Q: The target is ATP synthase subunit delta from Bacillota: MAGIAAKSYSDALFTLAQEEQKLDAFKADLCMMDEQLKAYPDFMRVLTHPKIHKEEKKQTLASVFGSEVNHMVLNFAKLLIDKSRFQSFHDITREFVKQYNKVNNIEVAHVRTAKKLDAAEITRLKSMLEKKLLKTVELKIQEDPDLLAGLRIKINDMVLDNTARSRMDNLKQLAQSEPVQES

The starting binder is a nanobody: EVQLVESGGGLVQPGGSLRLSCAASGFTLYLYVMSWVRQAPGKGLEWIGRIILPFPPKYNPSLESLVTISRDNSKNTLYLQMNSLRAEDTATYYCARHISYERDGRTYLRMDVWGQGTTVTVSS

A model of the two together, with the target as the first chain:
């Protein structure tokens, strides 16, 4: 039920963004706001606090974000305050980004790695996944020191878990291969 | 009734330090953008810095090494710590509350409530 409400708000906002031809701007603004709310949990607590007046919450939103986000996204955030639904902001942003990626043929690959990848390794990994999936790939990379070696890649429901040397060799070959031609 | 009352000004020797206070009543201070501004005798207003939840304070670059803005939410009070004071820091110091407004579909801030100010004199 909470997911249904978040999807309804997200779908309405997505439709507006399409009509205004501002999908990229709406996504960027929503993601920036979401990142700030995650970085500063006390801010989310203030915006959802039942004893703080809605007009003051909306004033705070406008003061913090009003010069940085387009006015339709700001007004949407104010609407969530008015409806006592601001606690759903993270879920609404997530749903919007899912829809955005769907219409733009983007896959998100979550990569956990034993060691930091340099820029060349990131570029090669991105290119390999794009060729395999026939989609634009966005990498979200996190170092995980608990891995001994290798990579774990999650794309939607699929997981590539290659944390052993032999599996590392397989992933290394996949990332490096333009295969010898078969015919 | 919305009010801001500054205090803590006075005479201080060069190189000294001083902490100014700005007590707010009638509103919850940390929900608003708050600024410190000063006016030296015969001069225009000079912005010192601002604070807004959830971010750290932002300062006028020319004053950043000399000042620190903080607040105590339980006392609804804003502070300005000034160090290594010089004669040129002699001024009336004000705190101000900002409020947002919309013009031509854009959001702007203006200072809507000011205190009466507190005077700092840096002199031997």
């Amino acid at each position: 039920m909470a997911g249904i409400a978040a999807k309804s708000y997200s779908d309405a906002l997505f439709t507006l963004a399409q009509e205004e031809q501002k999908l990229d701007a709406f996504k960027a603004d929503l993601c920036m706001m979401d990142e700030q709310l995650k970085a500063y949990p006390d801010f989310m607590r203030v915006l959802t606090h039942p004893k703080i007046h809605k007009e003051e919450k909306k004033q705070t939103l406008a003061s913090v974000f009003g010069s940085e986000v387009n006015h339709m996204v700001l007004n949407f955030a104010k609407l969530l305050i008015d409806k006592s639904r601001f606690q759903s902001f993270h879920d609404i942003t997530r749903e919007f980004v899912k829809q955005y990626n769907k219409v733009n043929n983007i896959e998100v690959a979550h990569v956990r790695t034993a060691k930091k990848l340099d820029a060349a390794e990131i570029t090669r990994l991105k290119s390999m996944l794009e060729k395999k999936l026939l989609k634009t790939v966005e990498l979200k990379i996190q170092e995980d020191p608990d891995l001994l070696a290798g990579l774990r890649i999650k794309i939607n429901d699929m997981v590539l878990d290659n944390t052993a040397r032999s599996r590392m060799d397989n992933l290394k070959q996949l990332a490096q291969s333009e295969p010898v031609q078969e015919s | 009734e919305v009010q801001l009352v500054e205090s803590g000004g006075g005479l201080v020797q060069p190189g000294g330090s001083l902490r100014l206070s700005c007590a707010a009543s009638g509103f919850t201070l940390y929900l608003y953008v708050m600024s410190w501004v000063r006016q030296a005798p015969g001069k225009g207003l000079e912005w010192i810095g601002r604070i807004i939840l959830p971010f750290p304070p932002k300062y006028n670059p020319s004053l950043e090494s000399l000042v620190t803005i903080s607040r105590d939410n339980s006392k609804n009070t804003l502070y300005l710590q000034m160090n290594s004071l010089r004669a040129e820091d002699t001024a009336t110091y004000y705190c101000a509350r900002h409020i947002s407004y919309e013009r031509d579909g854009r959001t702007y801030l203006r200072m809507d409530v000011w205190g009466q100010g507190t005077t700092v004199t840096v002199s031997s």

Where does it sit?

A: On a mostly helical target surface, where nonpolar Phe43, Val46, Ala62 and Val64 lie among Tyr40, Gln59 and charged Asp42, Glu56 and Lys78. All structures and binding outcomes here are computed, not measured. Numbering is sequential along each chain, not by an antibody scheme. Each round alters the incumbent, the best design so far.

Q: What does Leu31→Ala do in CDR1?

A: It is predicted to weaken binding greatly. Leu31 rests against the target's Glu56 and makes a backbone hydrogen bond to its Thr60. The variant has no reliable pose, but alanine could still offer that backbone bond, so the missing side-chain bulk probably matters.

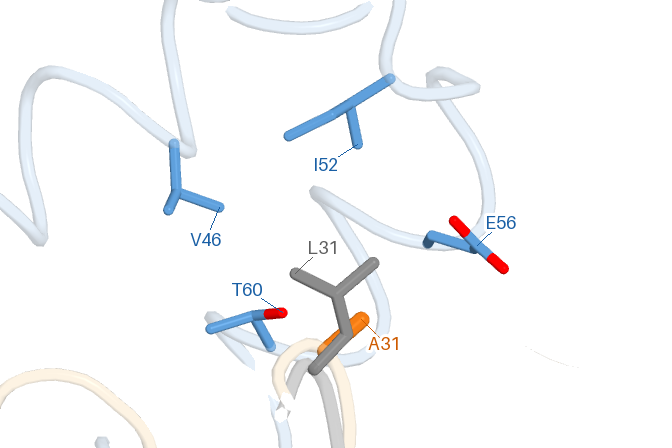
Leu31→Ala, with the old side chain gray, the new one orange, and target Val46, Ile52, Glu56 and Thr60 blue. Each close-up shows one of several predicted models, with close polar atoms joined by dashes; the description keeps to bonds found in a majority of the models.

Q: And Val33→Ile/Pro54→Asp?

A: That pair ranks far lower. Val33 in CDR1 only grazes target Ser63, while Pro54 in CDR2 lies against target Tyr40 and Phe43. No dependable pose emerges. Aspartate may be ill suited to aromatic rings near the target's acidic Asp42, though neither swap is isolated.

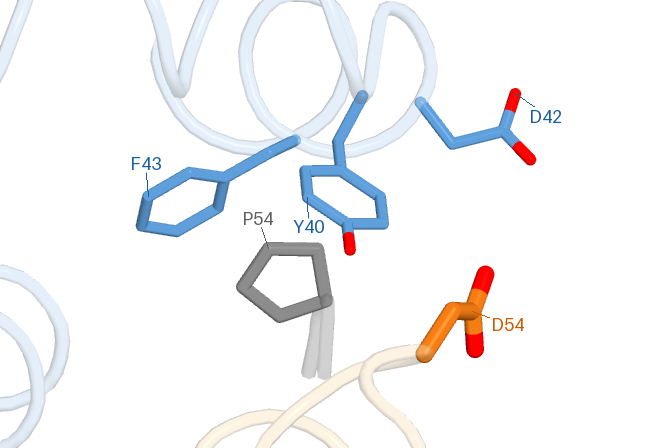
Pro54→Asp, laid onto the incumbent's pose, with target Tyr40, Asp42 and Phe43.

Q: What about Tyr32→Leu/Pro54→Asp/Ile99→Leu?

A: It comes out behind in the prediction. Tyr32 in CDR1 leans on target Gln59, which Ile99 in CDR3 just brushes; the new contacts are uncertain. Asp54 is again a suspect, but the smaller setback suggests that the accompanying swaps matter too.

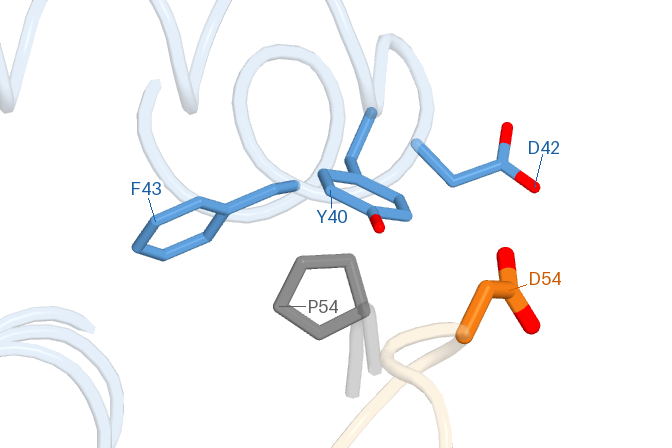
Pro54→Asp beside target Tyr40, Asp42 and Phe43.

Q: How does Ser100→Met fare in CDR3?

A: It is computed to be highly unfavorable. Serine hydrogen-bonds to target Gln59 and sits against target Ala62. With methionine the binder cannot be placed confidently, perhaps because a long side chain fits poorly so close to the helix.

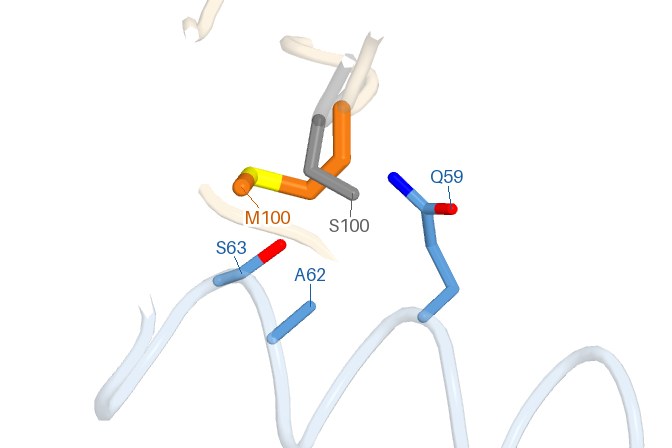
Ser100→Met with target Gln59, Ala62 and Ser63.

Q: What happens with Leu31→Trp/Ser100→Gly/Thr107→Leu?

A: The design ranks far lower. Besides positions 31 and 100, this alters CDR3's Thr107, which touches target Ala62 and Gly66. Larger side chains might crowd the interface and glycine might loosen the loop, but there is no trustworthy pose to distinguish these causes.

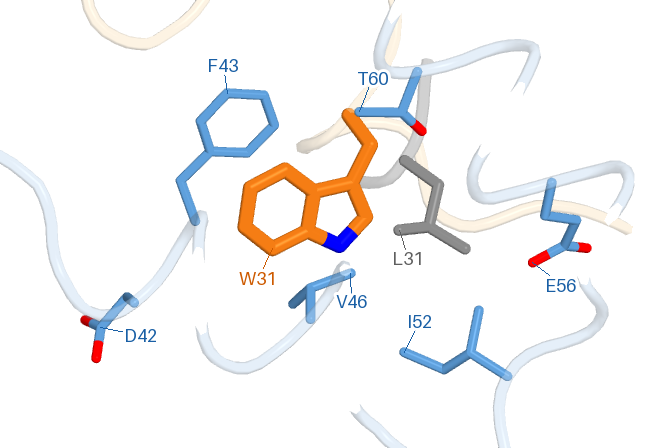
Leu31→Trp amid target Phe43, Val46, Ile52, Glu56 and Thr60.

Q: And Leu31→Asn/Leu53→Ile?

A: Together they are predicted to be very harmful. Leu53 in CDR2 nestles against target Phe43 and Val46. Isoleucine moves its branch point, while asparagine makes position 31 polar. Either could spoil the packing; the variant's placement is unresolved.

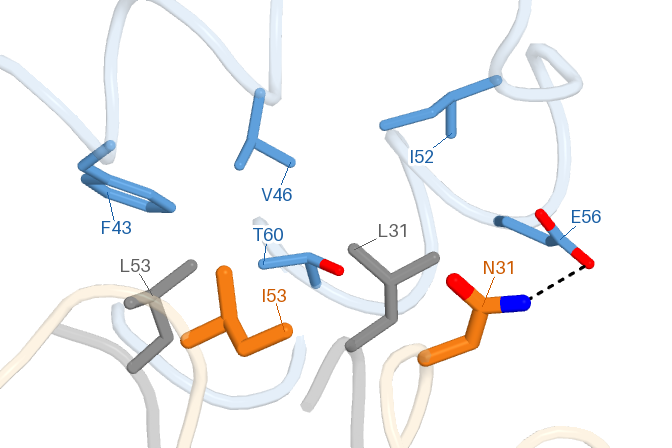
Leu31→Asn/Leu53→Ile with target Phe43, Val46, Glu56 and Thr60.

Q: What does Ser100→Ala do?

A: It is predicted to strengthen binding, and this design becomes the incumbent. Alanine still touches target Ala62 and hydrogen-bonds to target Gln59 through the backbone. Elsewhere, the binder's Thr28 gains a hydrogen bond to target Glu56, and its Tyr32 settles against that glutamate. The serine hydroxyl seems dispensable, with a methyl group suiting this close, nonpolar contact.

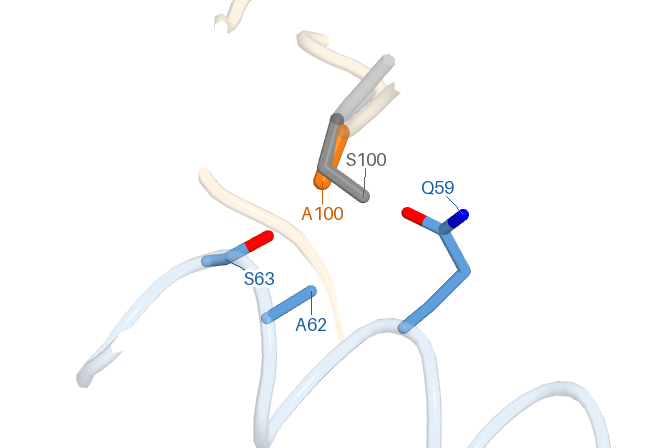
Ser100→Ala with target Gln59, Ala62 and Ser63.

Q: How about Pro54→Thr/Ile99→Val/Gly105→Tyr?

A: This round comes out ahead in the prediction, and all three swaps carry forward. Position 54 shifts from target Tyr40 and Phe43 to Asp42. The shorter Val99 only skims target Gln59, where the incumbent's isoleucine packs. In CDR3, Tyr105 lies against target His71, which glycine hardly reaches.

The binder's Leu31 also trades target Glu56 for Val46 and Ile52, likelier partners for leucine, and its Leu53 meets target Thr60. Binder Thr28 loses its hydrogen bond, and the binder's own Ile52 leaves target Ser63. No single swap can take the credit.

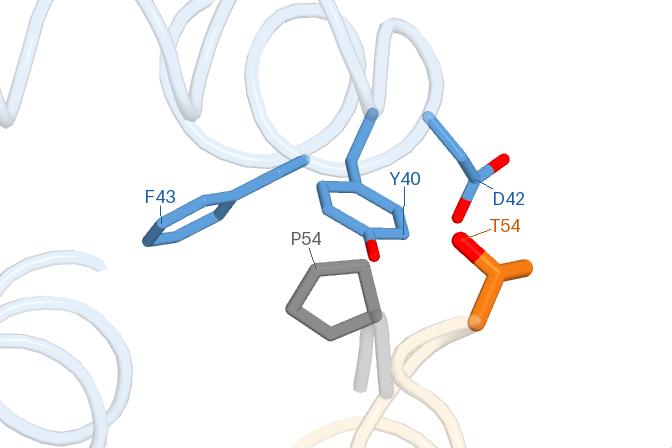
Pro54→Thr with target Tyr40, Asp42 and Phe43.

Q: What comes of Leu31→Pro/Leu53→Gly?

A: Predicted binding weakens sharply. Leu31 covers target Val46 and Ile52, and Leu53 covers target Phe43 and Thr60. No convincing pose remains. Glycine removes a side chain, while proline constrains the backbone and could disturb position 31's hydrogen bond to target Thr60.

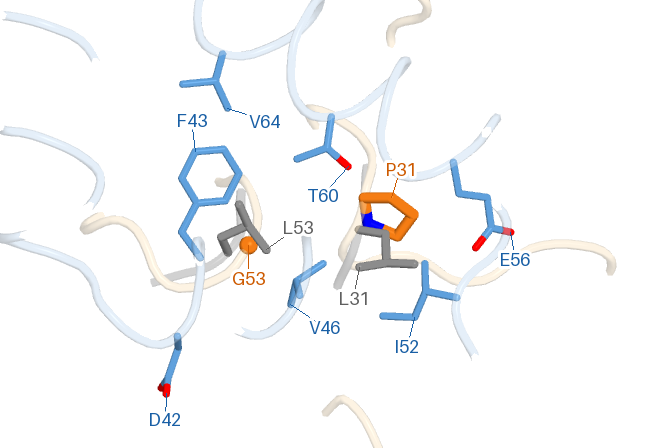
Leu31→Pro/Leu53→Gly with target Phe43, Val46, Ile52 and Thr60.

Q: And Val99→Ser/Glu102→Trp in CDR3?

A: That falls far behind in the prediction. Val99 has little contact to lose, but Glu102 forms a salt bridge with target Lys78, which tryptophan cannot replace. That is a plausible cause, although the swaps come together and the new pose is uncertain.

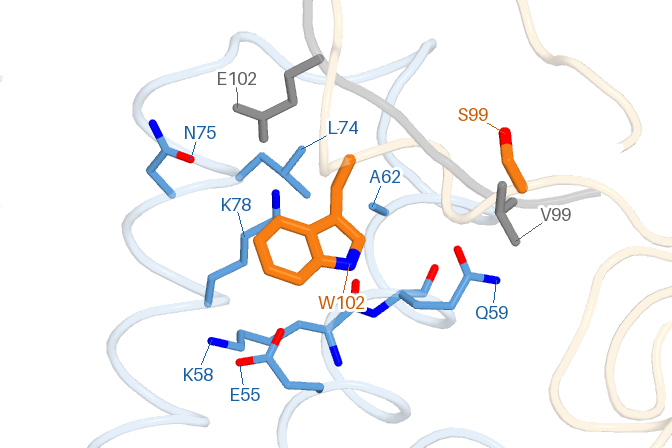
Val99→Ser/Glu102→Trp, laid onto the incumbent's pose, with target Gln59, Leu74, Asn75 and Lys78.

Q: What about Thr54→Ser/Val99→Ile?

A: It ranks higher and takes over as incumbent. Where Thr54 simply touches target Asp42, Ser54 hydrogen-bonds to it through both backbone and side chain. Restored Ile99 reaches target Gln59 again, while binder Ile52 loses target Val64. Better polar pairing, fuller packing or both may be responsible.

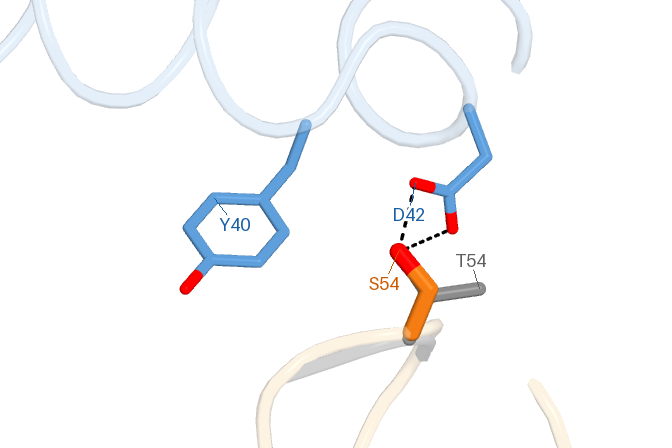
Thr54→Ser with target Tyr40 and Asp42.

Q: How does Leu53→His/Pro56→Thr do in CDR2?

A: It is computed to be unfavorable. His53 keeps target Phe43 and exchanges Thr60 for Asp42 and Val46, while Thr56 scarcely reaches target Tyr40, on which proline rests. Binder Ile52 regains target Val64, but in CDR1, Tyr30 loses its hydrogen bond and packing with target Asp42, and Leu31 loses target Val46. Histidine may be displacing its neighbors, though the proline's loss could matter as well.

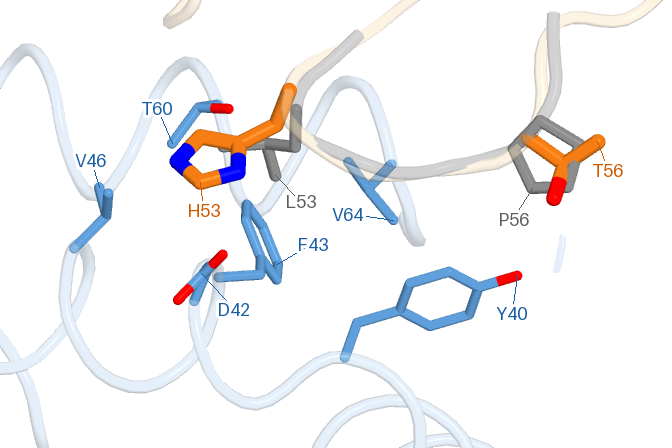
Leu53→His/Pro56→Thr with target Tyr40, Asp42, Phe43, Val46 and Thr60.

Q: And Ala100→Tyr?

A: It ranks far below the incumbent. Tyrosine keeps alanine's contacts, adds hydrogen bonds to the backbone of target Ala62 and Ser63, and presses on target Ser63 and Gly66. Meanwhile, binder Tyr30 and Tyr32 lose their packing against target Asp42 and Glu56, respectively. The contacts alone do not explain so large a drop; the ring may shift how the whole binder sits.

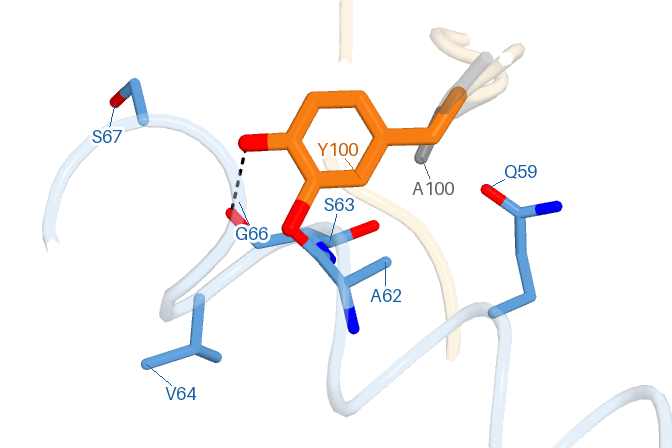
Ala100→Tyr with target Gln59, Ala62, Ser63 and Gly66.

Q: What does Leu31→Arg/Leu53→Arg do?

A: It is predicted to weaken binding severely. Both leucines face a largely nonpolar target patch around Phe43, Val46 and Ile52, where long, charged side chains would probably be costly to bury. The arginines' own contacts cannot be assigned reliably.

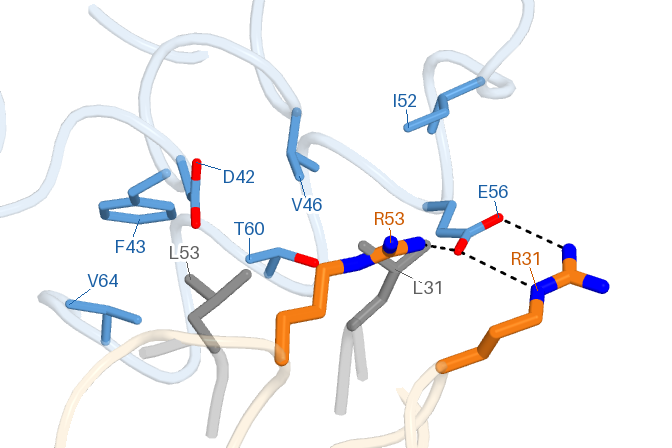
Leu31→Arg/Leu53→Arg with target Asp42, Phe43, Val46, Ile52 and Glu56.

Q: How about Thr28→Lys/Leu53→Asn/Phe55→Met?

A: The combination is predicted to be harmful. Thr28 brushes target Glu56, whereas lysine finds no steady partner. Asn53 still touches target Phe43 and hydrogen-bonds to its backbone, but leaves Thr60. In CDR2, Met55 keeps phenylalanine's target partners, Tyr40, Phe43 and Val64.

Binder Tyr30 moves from target Asp42 to Val46, which Leu31 loses, while binder Ile52 and Ser54 gain packing against target Val64 and Asp42, respectively. A poorer hydrophobic fit may outweigh these gains, but the swaps cannot be separated.

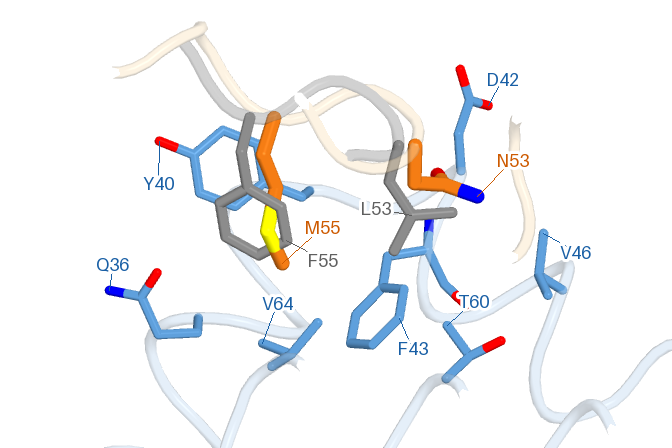
Leu53→Asn/Phe55→Met with target Tyr40, Phe43, Thr60 and Val64.

Q: Which design ranks highest overall?

A: The one carrying Pro54→Ser/Ser100→Ala/Gly105→Tyr, which comes out far ahead of the start in the prediction. Its sequence is: EVQLVESGGGLVQPGGSLRLSCAASGFTLYLYVMSWVRQAPGKGLEWIGRIILSFPPKYNPSLESLVTISRDNSKNTLYLQMNSLRAEDTATYYCARHIAYERDYRTYLRMDVWGQGTTVTVSS

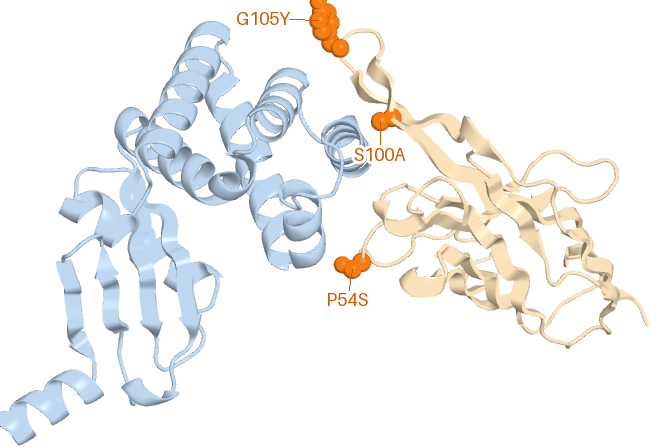
The whole final complex, with the target pale blue, the binder pale orange and the side chains that differ from the start as orange spheres.

Q: So what does this target want from a binder?

A: The predictions favor a hydrophobic center: binder Leu31 on target Val46 and Ile52, Leu53 on target Phe43 and Thr60, and Phe55 and Pro56 around target Tyr40. Beside it, they favor hydrogen-bond donors facing the target's acids, with binder Ser54 and Tyr30 at Asp42, and binder Tyr32 at Glu56. In CDR3, they favor a small Ala100 against target Ala62, Ile99 on target Gln59, acidic Glu102 opposite target Lys78 and aromatic Tyr105 on target His71.

They disfavor trimming Leu31 to alanine or putting bulk at 100, even when that adds contacts. Less certainly, since the evidence comes from combined swaps, they disfavor polar or charged replacements for Leu31 and Leu53, aspartate at 54 and loss of the salt bridge at 102.